Engineer: The target is a 4Fe-4S Mo/W bis-MGD-type domain-containing protein from Coriobacteriaceae: MADTQALQFHCTTCPSECLLDVVIEKDGDVTRVLSVHGNRCQRGAAFAEQETTCPMRILATTVPVTGGDQPLLPVRTKEAIPRALHMQAMELLRATQAVAPVRMGDVVVPDILDSGVDVVASLDIDCER

The starting design is a 63-residue minibinder: SRRRVRRAVEEALREAERRTDSPRKKRFVRKLINVVLDMLEKGEISPEQAVEAIREYTERALQ

Predicted starting complex, target first:
């Protein structure tokens, strides 16, 4: 059964941060954008489509470190991944152990959850002395 | 908003001063905050994500 919803959020594709008024229709698992208002450029309409159907986000968190001068390594996905994957990705990363030394940019988890995106280190962690 | 991020940074630094005398740990907390702020500056995360990350990273670093 189709359900129509009105949503409001800011576009993040440029510094203008346009406030978008978006109307969507949900029919089971399918979401369709019916209208977008408030965008000043073509990217606002595309952003609304992606944001309502498959929002993409950088995932940033920490993982524990073995043998490091600090116990935690900040990590991030190299690119945005579907937000729907974030819960599972967090669970996987919380179970992941990094081994010192680690350099910024090192791949900690390749191709996380078959997303095509690597999780990389955001900071150097040296060996414990 | 940037105001909430600034408050989260200030809180994190105060918490570090309160819970440790270690210059190394304090320096580490600042490095973690800077990782988050860099992502925010580049538009890669929202201010709300930044606040959450700063709080989480700081708490974990001070445990």
């Amino acid at each position: 059964m189709a359900d129509t919803q009105a949503l409001q959020f800011h576009c993040t594709t440029c510094p203008s941060e346009c406030l978008l008024d978006v109307v969507i229709e949900k029919d089971g698992d399918v979401t369709r954008v019916l209208s977008v208002h408030g965008n000043r450029c073509q990217r606002g309409a595309a952003f609304a489509e992606q944001e309502t159907t498959c929002p993409m986000r950088i995932l940033a968190t920490t993982v524990p470190v073995t043998g490091g001068d600090q116990p935690l390594l900040p990590v991030r996905t190299k690119e945005a991944i579907p937000r729907a994957l974030h819960m599972q990705a967090m669970e996987l990363l919380r179970a992941t152990q990094a081994v010192a030394p680690v350099r910024m940019g090192d791949v900690v988890v390749p191709d996380i959850l078959d997303s095509g995106v690597d999780v990389v280190a955001s900071l150097d962690i040296d060996c414990e002395r | 908003s940037r105001r909430r991020v600034r408050r989260a940074v200030e809180e994190a630094l105060r918490e570090a001063e309160r819970r440790t005398d270690s210059p190394r740990k304090k320096r580490f907390v600042r490095k973690l905050i800077n990782v988050v702020l860099d992502m925010l500056e580049k538009g890669e995360i929202s201010p709300e994500q930044a606040v959450e990350a700063i709080r989480e990273y700081t708490e974990r670093a001070l445990q």

How does it sit?

Analyst: Every structure and binding verdict here comes from computation, not measurement. On binder helix 2, Phe28, Leu32 and Val35 cover a mostly nonpolar target patch around Leu72, Pro74 and Leu123. Binder Glu44, in the following loop, pairs with target Arg76. On helix 3, binder Tyr57 and Arg60 meet the target strand carrying Thr61 and Thr62. This design is the reference until something beats it.

Engineer: Binder Phe28 rests against target Gln70, Leu72, Leu123 and Ile125, and binder Glu56 forms a salt bridge with target Arg94. Would you expect phenylalanine 28 to methionine, with glutamate 56 to alanine, to help engagement?

Analyst: No, it should hinder engagement greatly. No reliable placement emerges. Losing the ring's flat surface, the charge pair or both could be responsible.

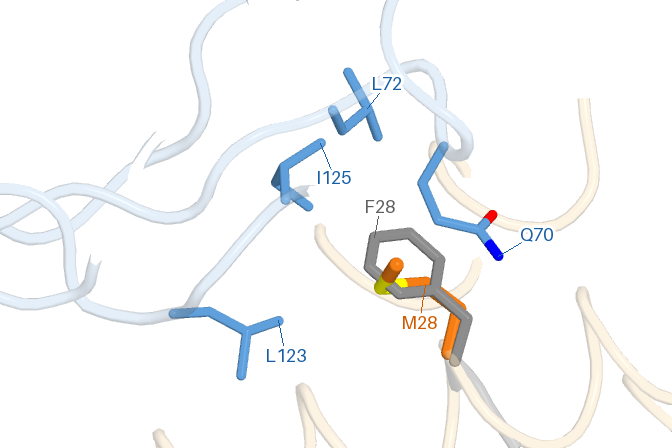
Phenylalanine 28 to methionine, old side chain gray and new orange, with target Gln70, Leu72, Leu123 and Ile125 in blue. Only one of the repeated predictions is pictured each time, with dashes for its possible hydrogen bonds; the text counts only contacts that most of the models share.

Engineer: Binder Tyr57 hydrogen-bonds to target Thr61's backbone, and binder Arg60 to target Thr62. Does tyrosine 57 to serine, with arginine 60 to valine, improve predicted binding?

Analyst: No, it is predicted to bind far worse, with no dependable arrangement. The shorter side chains may leave the target strand uncovered.

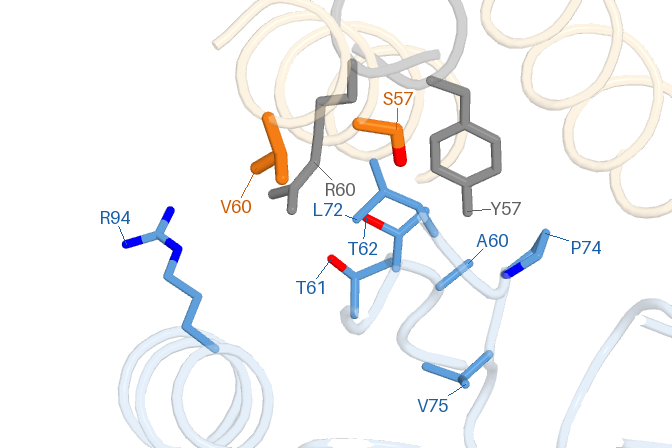
Tyrosine 57 to serine and arginine 60 to valine, near target Thr61, Thr62 and Pro74.

Engineer: Binder Phe28 and Tyr57 touch target Leu72 and Pro74, respectively. Against the reference, does phenylalanine 28 to lysine plus tyrosine 57 to asparagine improve modelled binding?

Analyst: No, modelled binding declines sharply. The binder sits differently, its Lys28 hydrogen-bonding to target Thr61 and its Asn57 to the backbone of target Ile58 and Ala60. These bonds apparently cannot substitute for two aromatic rings.

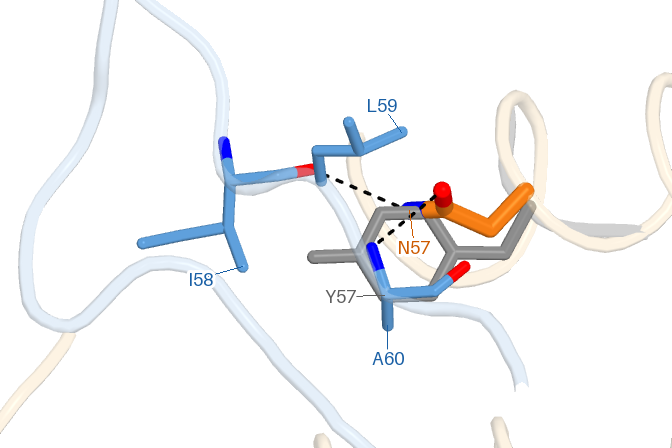
Tyrosine 57 to asparagine, with target Ile58, Leu59 and Ala60.

Engineer: Binder Arg24 and Arg60 lie near like charges, target Arg129 and Arg94. Your prediction for arginine 24 to lysine with arginine 60 to aspartate: tighter, looser or the same?

Analyst: About the same predicted binding, so the reference stays. Binder Lys24 hydrogen-bonds to target Asp69's backbone and binder Asp60 keeps the bond to target Thr62, while contacts with target Leu72 and Leu123 thin out. Gains and losses may cancel.

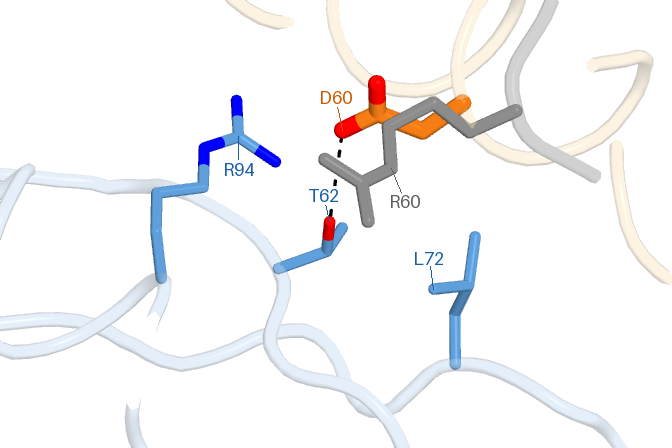
Arginine 60 to aspartate, with target Thr62, Leu72 and Arg94.

Engineer: Binder Val35 nestles against target Pro74 and Leu123, and binder Arg60 against target Leu72. Should valine 35 to tyrosine with arginine 60 to alanine help engagement?

Analyst: No, it should hinder it badly, and the binder's position becomes uncertain. Tyrosine may crowd the patch, while alanine's side chain cannot hydrogen-bond.

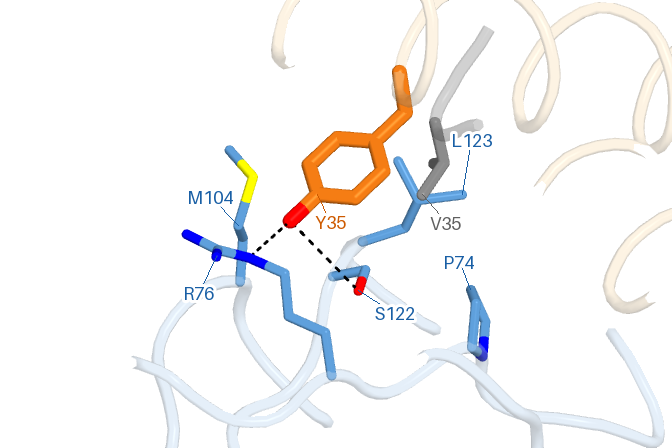
Valine 35 to tyrosine, with target Pro74, Arg76 and Leu123.

Engineer: Binder Phe28 and Arg60 both touch target Leu72. Does phenylalanine 28 to glutamine, with arginine 60 to threonine, raise predicted binding?

Analyst: No, predicted binding falls steeply. There is no trustworthy structure to inspect, though a polar amide plausibly suits the target's leucines poorly.

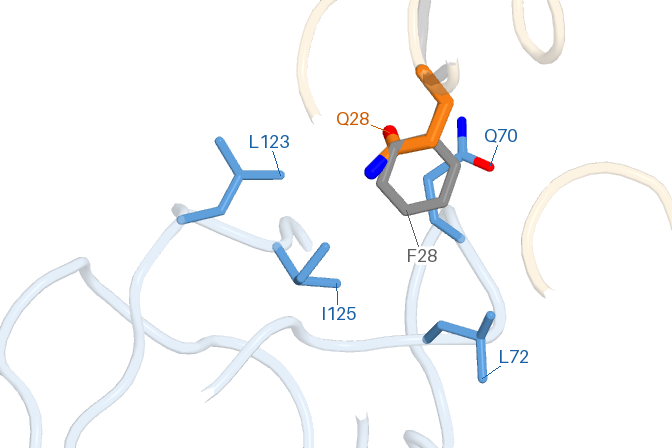
Phenylalanine 28 to glutamine, with target Leu72, Leu123 and Ile125.

Engineer: Binder Glu44 pairs with target Arg76, and binder Arg60 bonds to target Thr62. Is glutamate 44 to tyrosine plus arginine 60 to histidine expected to improve on the reference?

Analyst: No, expected binding declines greatly, without a settled placement. Tyrosine lacks the charge for that salt bridge, but histidine may share the blame.

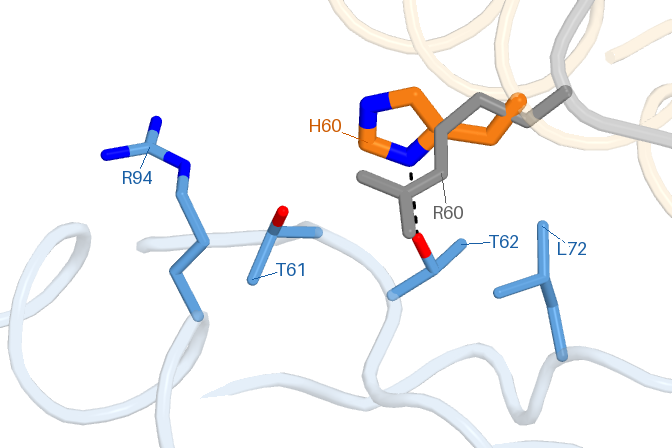
Arginine 60 to histidine, with target Thr62, Leu72 and Arg94.

Engineer: What is the verdict on valine 35 to alanine and arginine 60 to alanine, where the old residues touch target Pro74 and Thr62, respectively?

Analyst: Much looser, as modelled. The binder shifts, and its Ala35 only grazes target Ser122 and Leu123. Its Ala60 touches target Thr62 without a hydrogen bond, and its Tyr57 switches backbone partners from target Thr61 to Val75. The larger side chains probably help hold the helices in register.

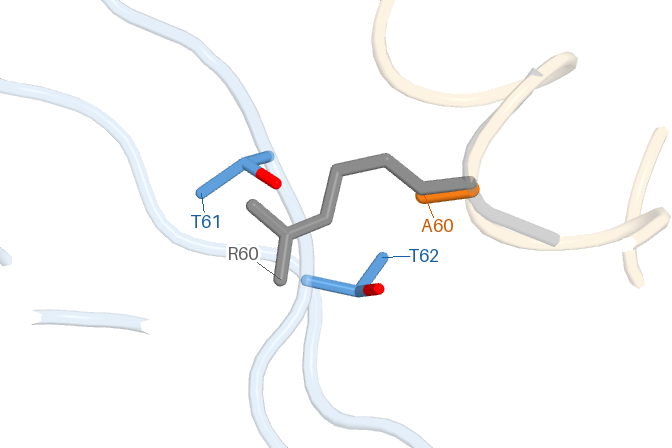
Arginine 60 to alanine, with target Thr61 and Thr62.

Engineer: Binder Glu56 pairs with target Arg94, and binder Tyr57 covers target Thr61, Thr62 and Pro74. Would glutamate 56 to lysine with tyrosine 57 to isoleucine help?

Analyst: No, it should strongly hinder engagement. No convincing complex appears. Lysine may repel target Arg94, and branched isoleucine may fit poorly where a ring lies flat.

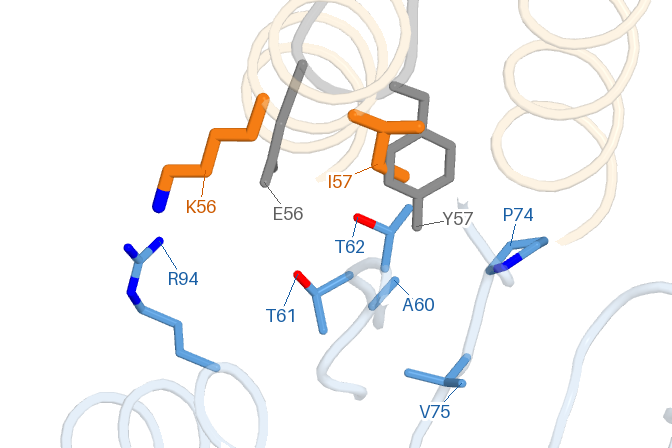
Tyrosine 57 to isoleucine and glutamate 56 to lysine, with target Thr61, Pro74 and Arg94.

Engineer: Binder Lys31 leans on target Leu123. Does lysine 31 to leucine improve predicted binding alongside glutamate 56 to arginine, opposite target Arg94?

Analyst: No, it is predicted to bind far worse, and its placement is unresolved. Charge reversal is again a suspect, though it is not isolated.

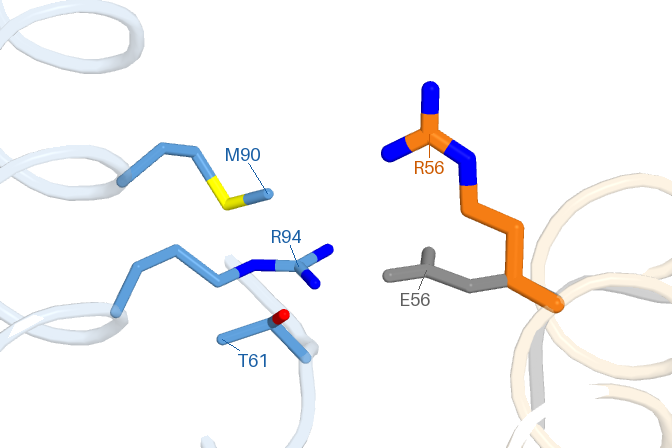
Glutamate 56 to arginine, with target Thr61, Met90 and Arg94.

Engineer: Binder Arg24 sits near target Arg129, and binder Phe28 on the nonpolar patch. Compared with the reference, does arginine 24 to lysine plus phenylalanine 28 to glutamine improve computed binding?

Analyst: No, computed binding declines heavily. Binder Lys24 has no lasting partner, and binder Gln28 touches target Pro71 and Leu72. Despite some new contacts elsewhere, others with target Ile58, Ala60 and Thr61 disappear. Since Lys24 is tolerated in an earlier design, the missing ring is the likelier cause.

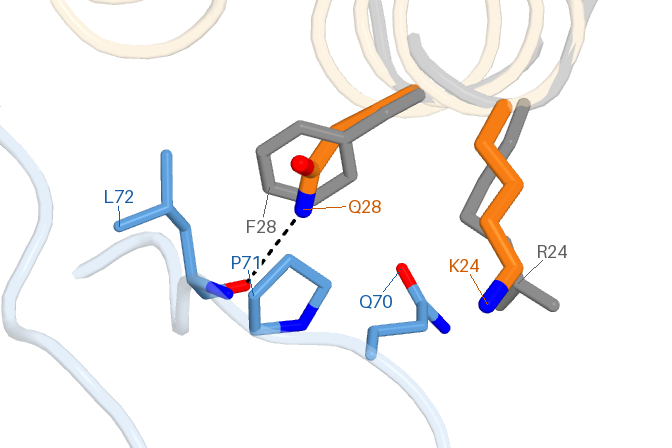
Phenylalanine 28 to glutamine and arginine 24 to lysine, with target Gln70, Pro71 and Leu72.

Engineer: Take phenylalanine 28 to methionine and tyrosine 57 to lysine, replacing the rings on the target's patch and strand. Tighter, looser or the same?

Analyst: Far looser in the prediction, with no clear docking position. Flexible chains may be poor substitutes for rigid, broad rings.

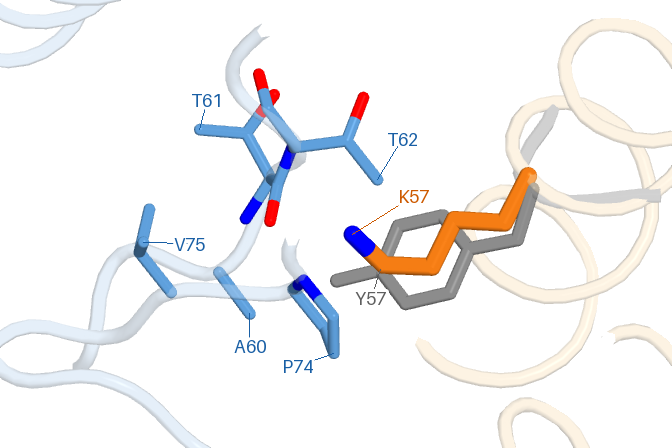
Tyrosine 57 to lysine, with target Thr61, Thr62 and Pro74.

Engineer: Binder Val51 has no stable target contact, while binder Arg60 bonds to target Thr62. Would you expect valine 51 to alanine with arginine 60 to glutamate to help?

Analyst: No, it should hinder engagement. Binder Glu60 bonds to target Thr61 instead. The binder shifts, gaining backbone hydrogen bonds but losing several nonpolar contacts. Glutamate may favor another register, or alanine may alter the binder's own packing.

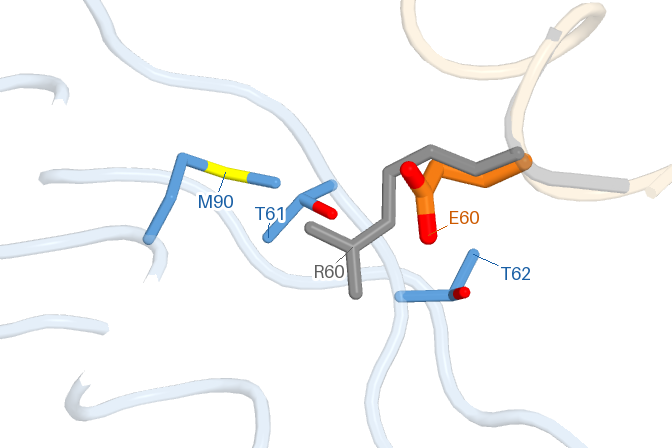
Arginine 60 to glutamate, with target Thr61, Thr62 and Met90.

Engineer: Binder Arg24 neighbors target Arg129, and binder Val35 touches target Pro74 and Leu123. Does arginine 24 to histidine with valine 35 to glutamate raise predicted binding?

Analyst: No, predicted binding is far worse, and no placement is credible. Burying a carboxylate against nonpolar residues is probably costly, although histidine's part is unknown.

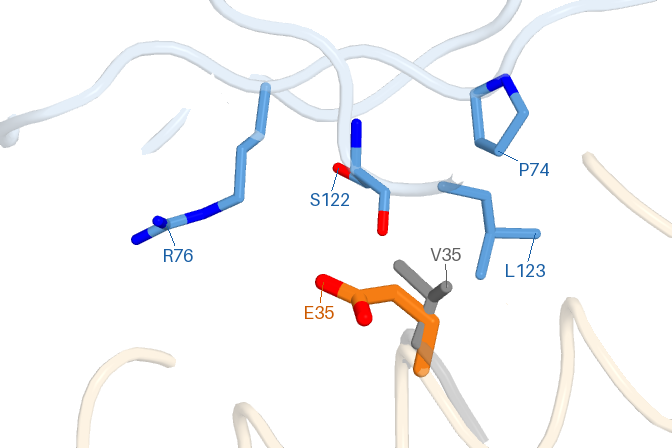
Valine 35 to glutamate, with target Pro74, Ser122 and Leu123.

Engineer: Binder Ala53 lacks a regular target partner, and binder Arg60 touches target Thr62 and Leu72, near Arg94. Does alanine 53 to asparagine plus arginine 60 to aspartate improve on the reference?

Analyst: Yes, predicted binding improves greatly, and this design becomes the reference. Binder Asn53 hydrogen-bonds to target Ala60's backbone, while binder Asp60 keeps both contacts without the like charge. The earlier Asp60 design only ties, which suggests that asparagine, or the combination, matters. An amide is well suited to pairing with exposed strand backbone.

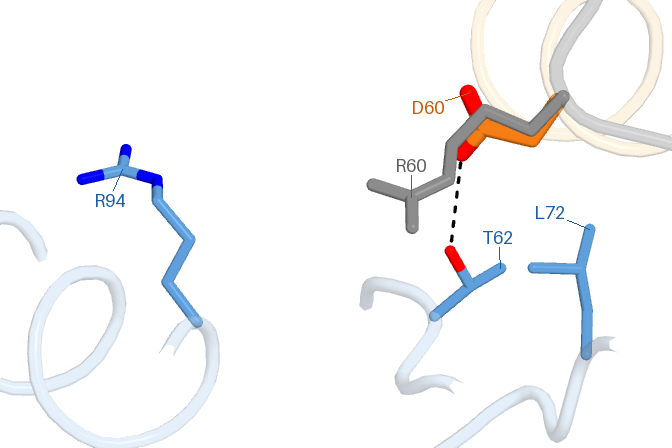
Arginine 60 to aspartate, shown with target Thr62, Leu72 and Arg94.

Engineer: Binder Lys31 touches target Leu123, and binder Asp60 bonds to target Thr62. Your verdict on lysine 31 to phenylalanine with aspartate 60 to phenylalanine?

Analyst: Much looser, by prediction, with no reliable geometry. The rings may crowd the interface, and phenylalanine's side chain cannot keep that hydrogen bond.

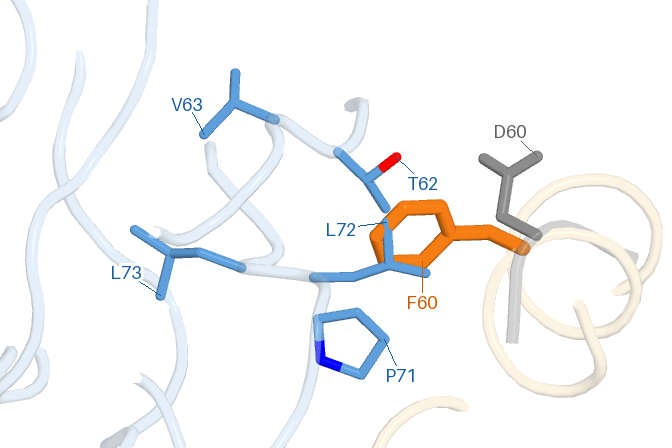
Aspartate 60 to phenylalanine, with target Thr62, Pro71 and Leu72.

Engineer: Binder Phe28 still covers the target's leucines, and binder Tyr57 its strand. Should phenylalanine 28 to tyrosine with tyrosine 57 to alanine help engagement?

Analyst: No, it should hinder it severely, leaving the arrangement in doubt. Alanine probably leaves a gap, and the added hydroxyl may be awkward to bury.

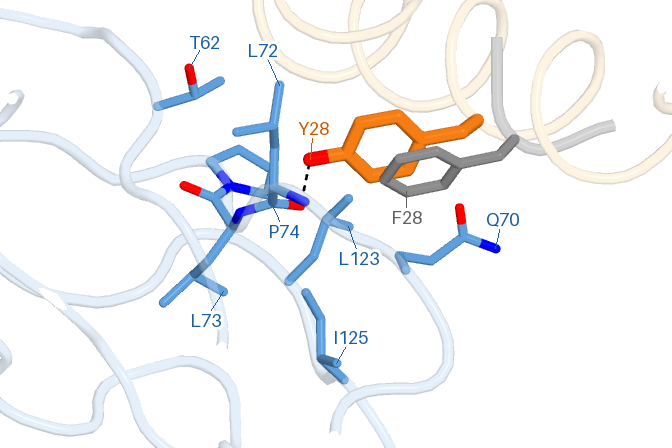
Phenylalanine 28 to tyrosine, with target Gln70, Leu72, Leu123 and Ile125.

Engineer: Binder Glu10, on helix 1, has no persistent target contact, and binder Tyr57 bonds to target Thr61's backbone. Does glutamate 10 to arginine with tyrosine 57 to phenylalanine improve predicted binding?

Analyst: Yes, predicted binding goes up, and both replacements join the reference. Binder Phe57 lies against target Ala60, Thr61 and Thr62 without the hydrogen bond, and binder Arg10 finds no steady partner. Binder Glu56 gains contact with target Thr61, while some contacts with target Leu123 and Ile125 go. The ring seems to suffice, but the contacts don't clearly explain the gain or which replacement provides it.

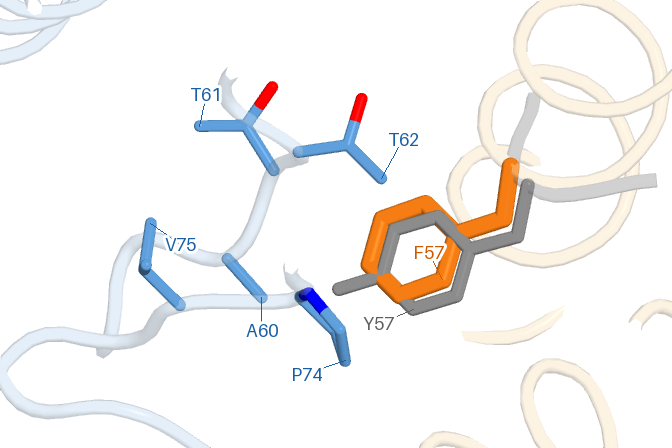
Tyrosine 57 to phenylalanine, with target Ala60, Thr61 and Thr62.

Engineer: Binder Arg24 now bonds to target Asp69's backbone, and binder Asp60 to target Thr62. Against this reference, does arginine 24 to lysine plus aspartate 60 to arginine improve modelled binding?

Analyst: No, modelled binding is on a par, so the reference stays. Binder Lys24 keeps the backbone bond. Binder Arg60 bonds to target Thr62 and touches target Leu72 and Arg94, where repulsion may offset the added contact.

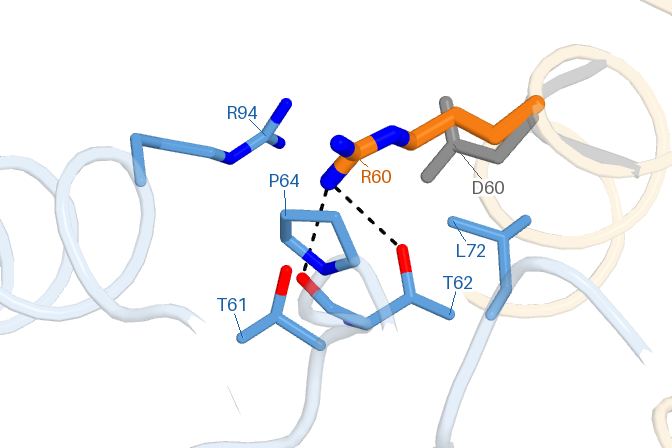
Aspartate 60 to arginine, with target Thr62, Leu72 and Arg94.

Engineer: Which design is best overall?

Analyst: The one carrying glutamate 10 to arginine, alanine 53 to asparagine, tyrosine 57 to phenylalanine and arginine 60 to aspartate. Its interface is confidently modelled, and it is predicted to bind far better than the start: SRRRVRRAVREALREAERRTDSPRKKRFVRKLINVVLDMLEKGEISPEQAVENIREFTEDALQ

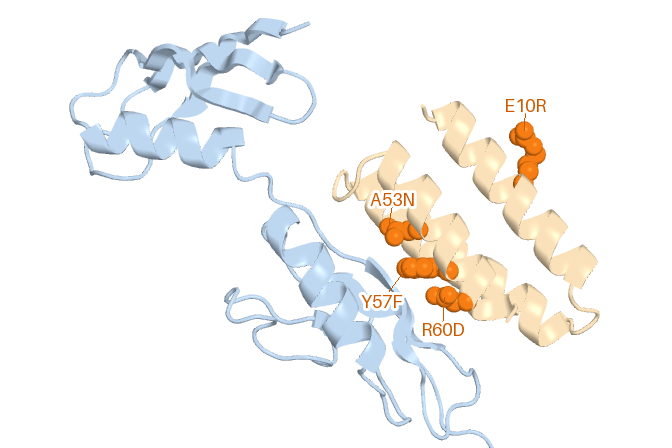
The final complex, with the target pale blue, the binder pale orange and the changed side chains as orange spheres.

Engineer: What does this target want from a binder?

Analyst: The predictions favor nonpolar binder residues along helix 2: Phe28 against target Gln70 and Leu72, Leu32 and Val35 against target Pro74, and Met39 against target Ala60 and Arg76. In the loop, binder Glu44 pairs with target Arg76, and binder Ile45 covers target Ile58.

Along helix 3, they favor an aromatic ring at 57 surrounded by hydrogen bonds: binder Gln49 and Asn53 to the backbone of target Ile58 and Ala60, and binder Glu56 to target Thr61. At binder position 60, either aspartate or arginine can bond to target Thr62.

They disfavor designs that remove the binder's rings at 28 or 57, shrink, enlarge or charge Val35, put a positive charge at 56, or give up Glu44. Because every replacement comes paired with another, these single-position lessons remain inferences.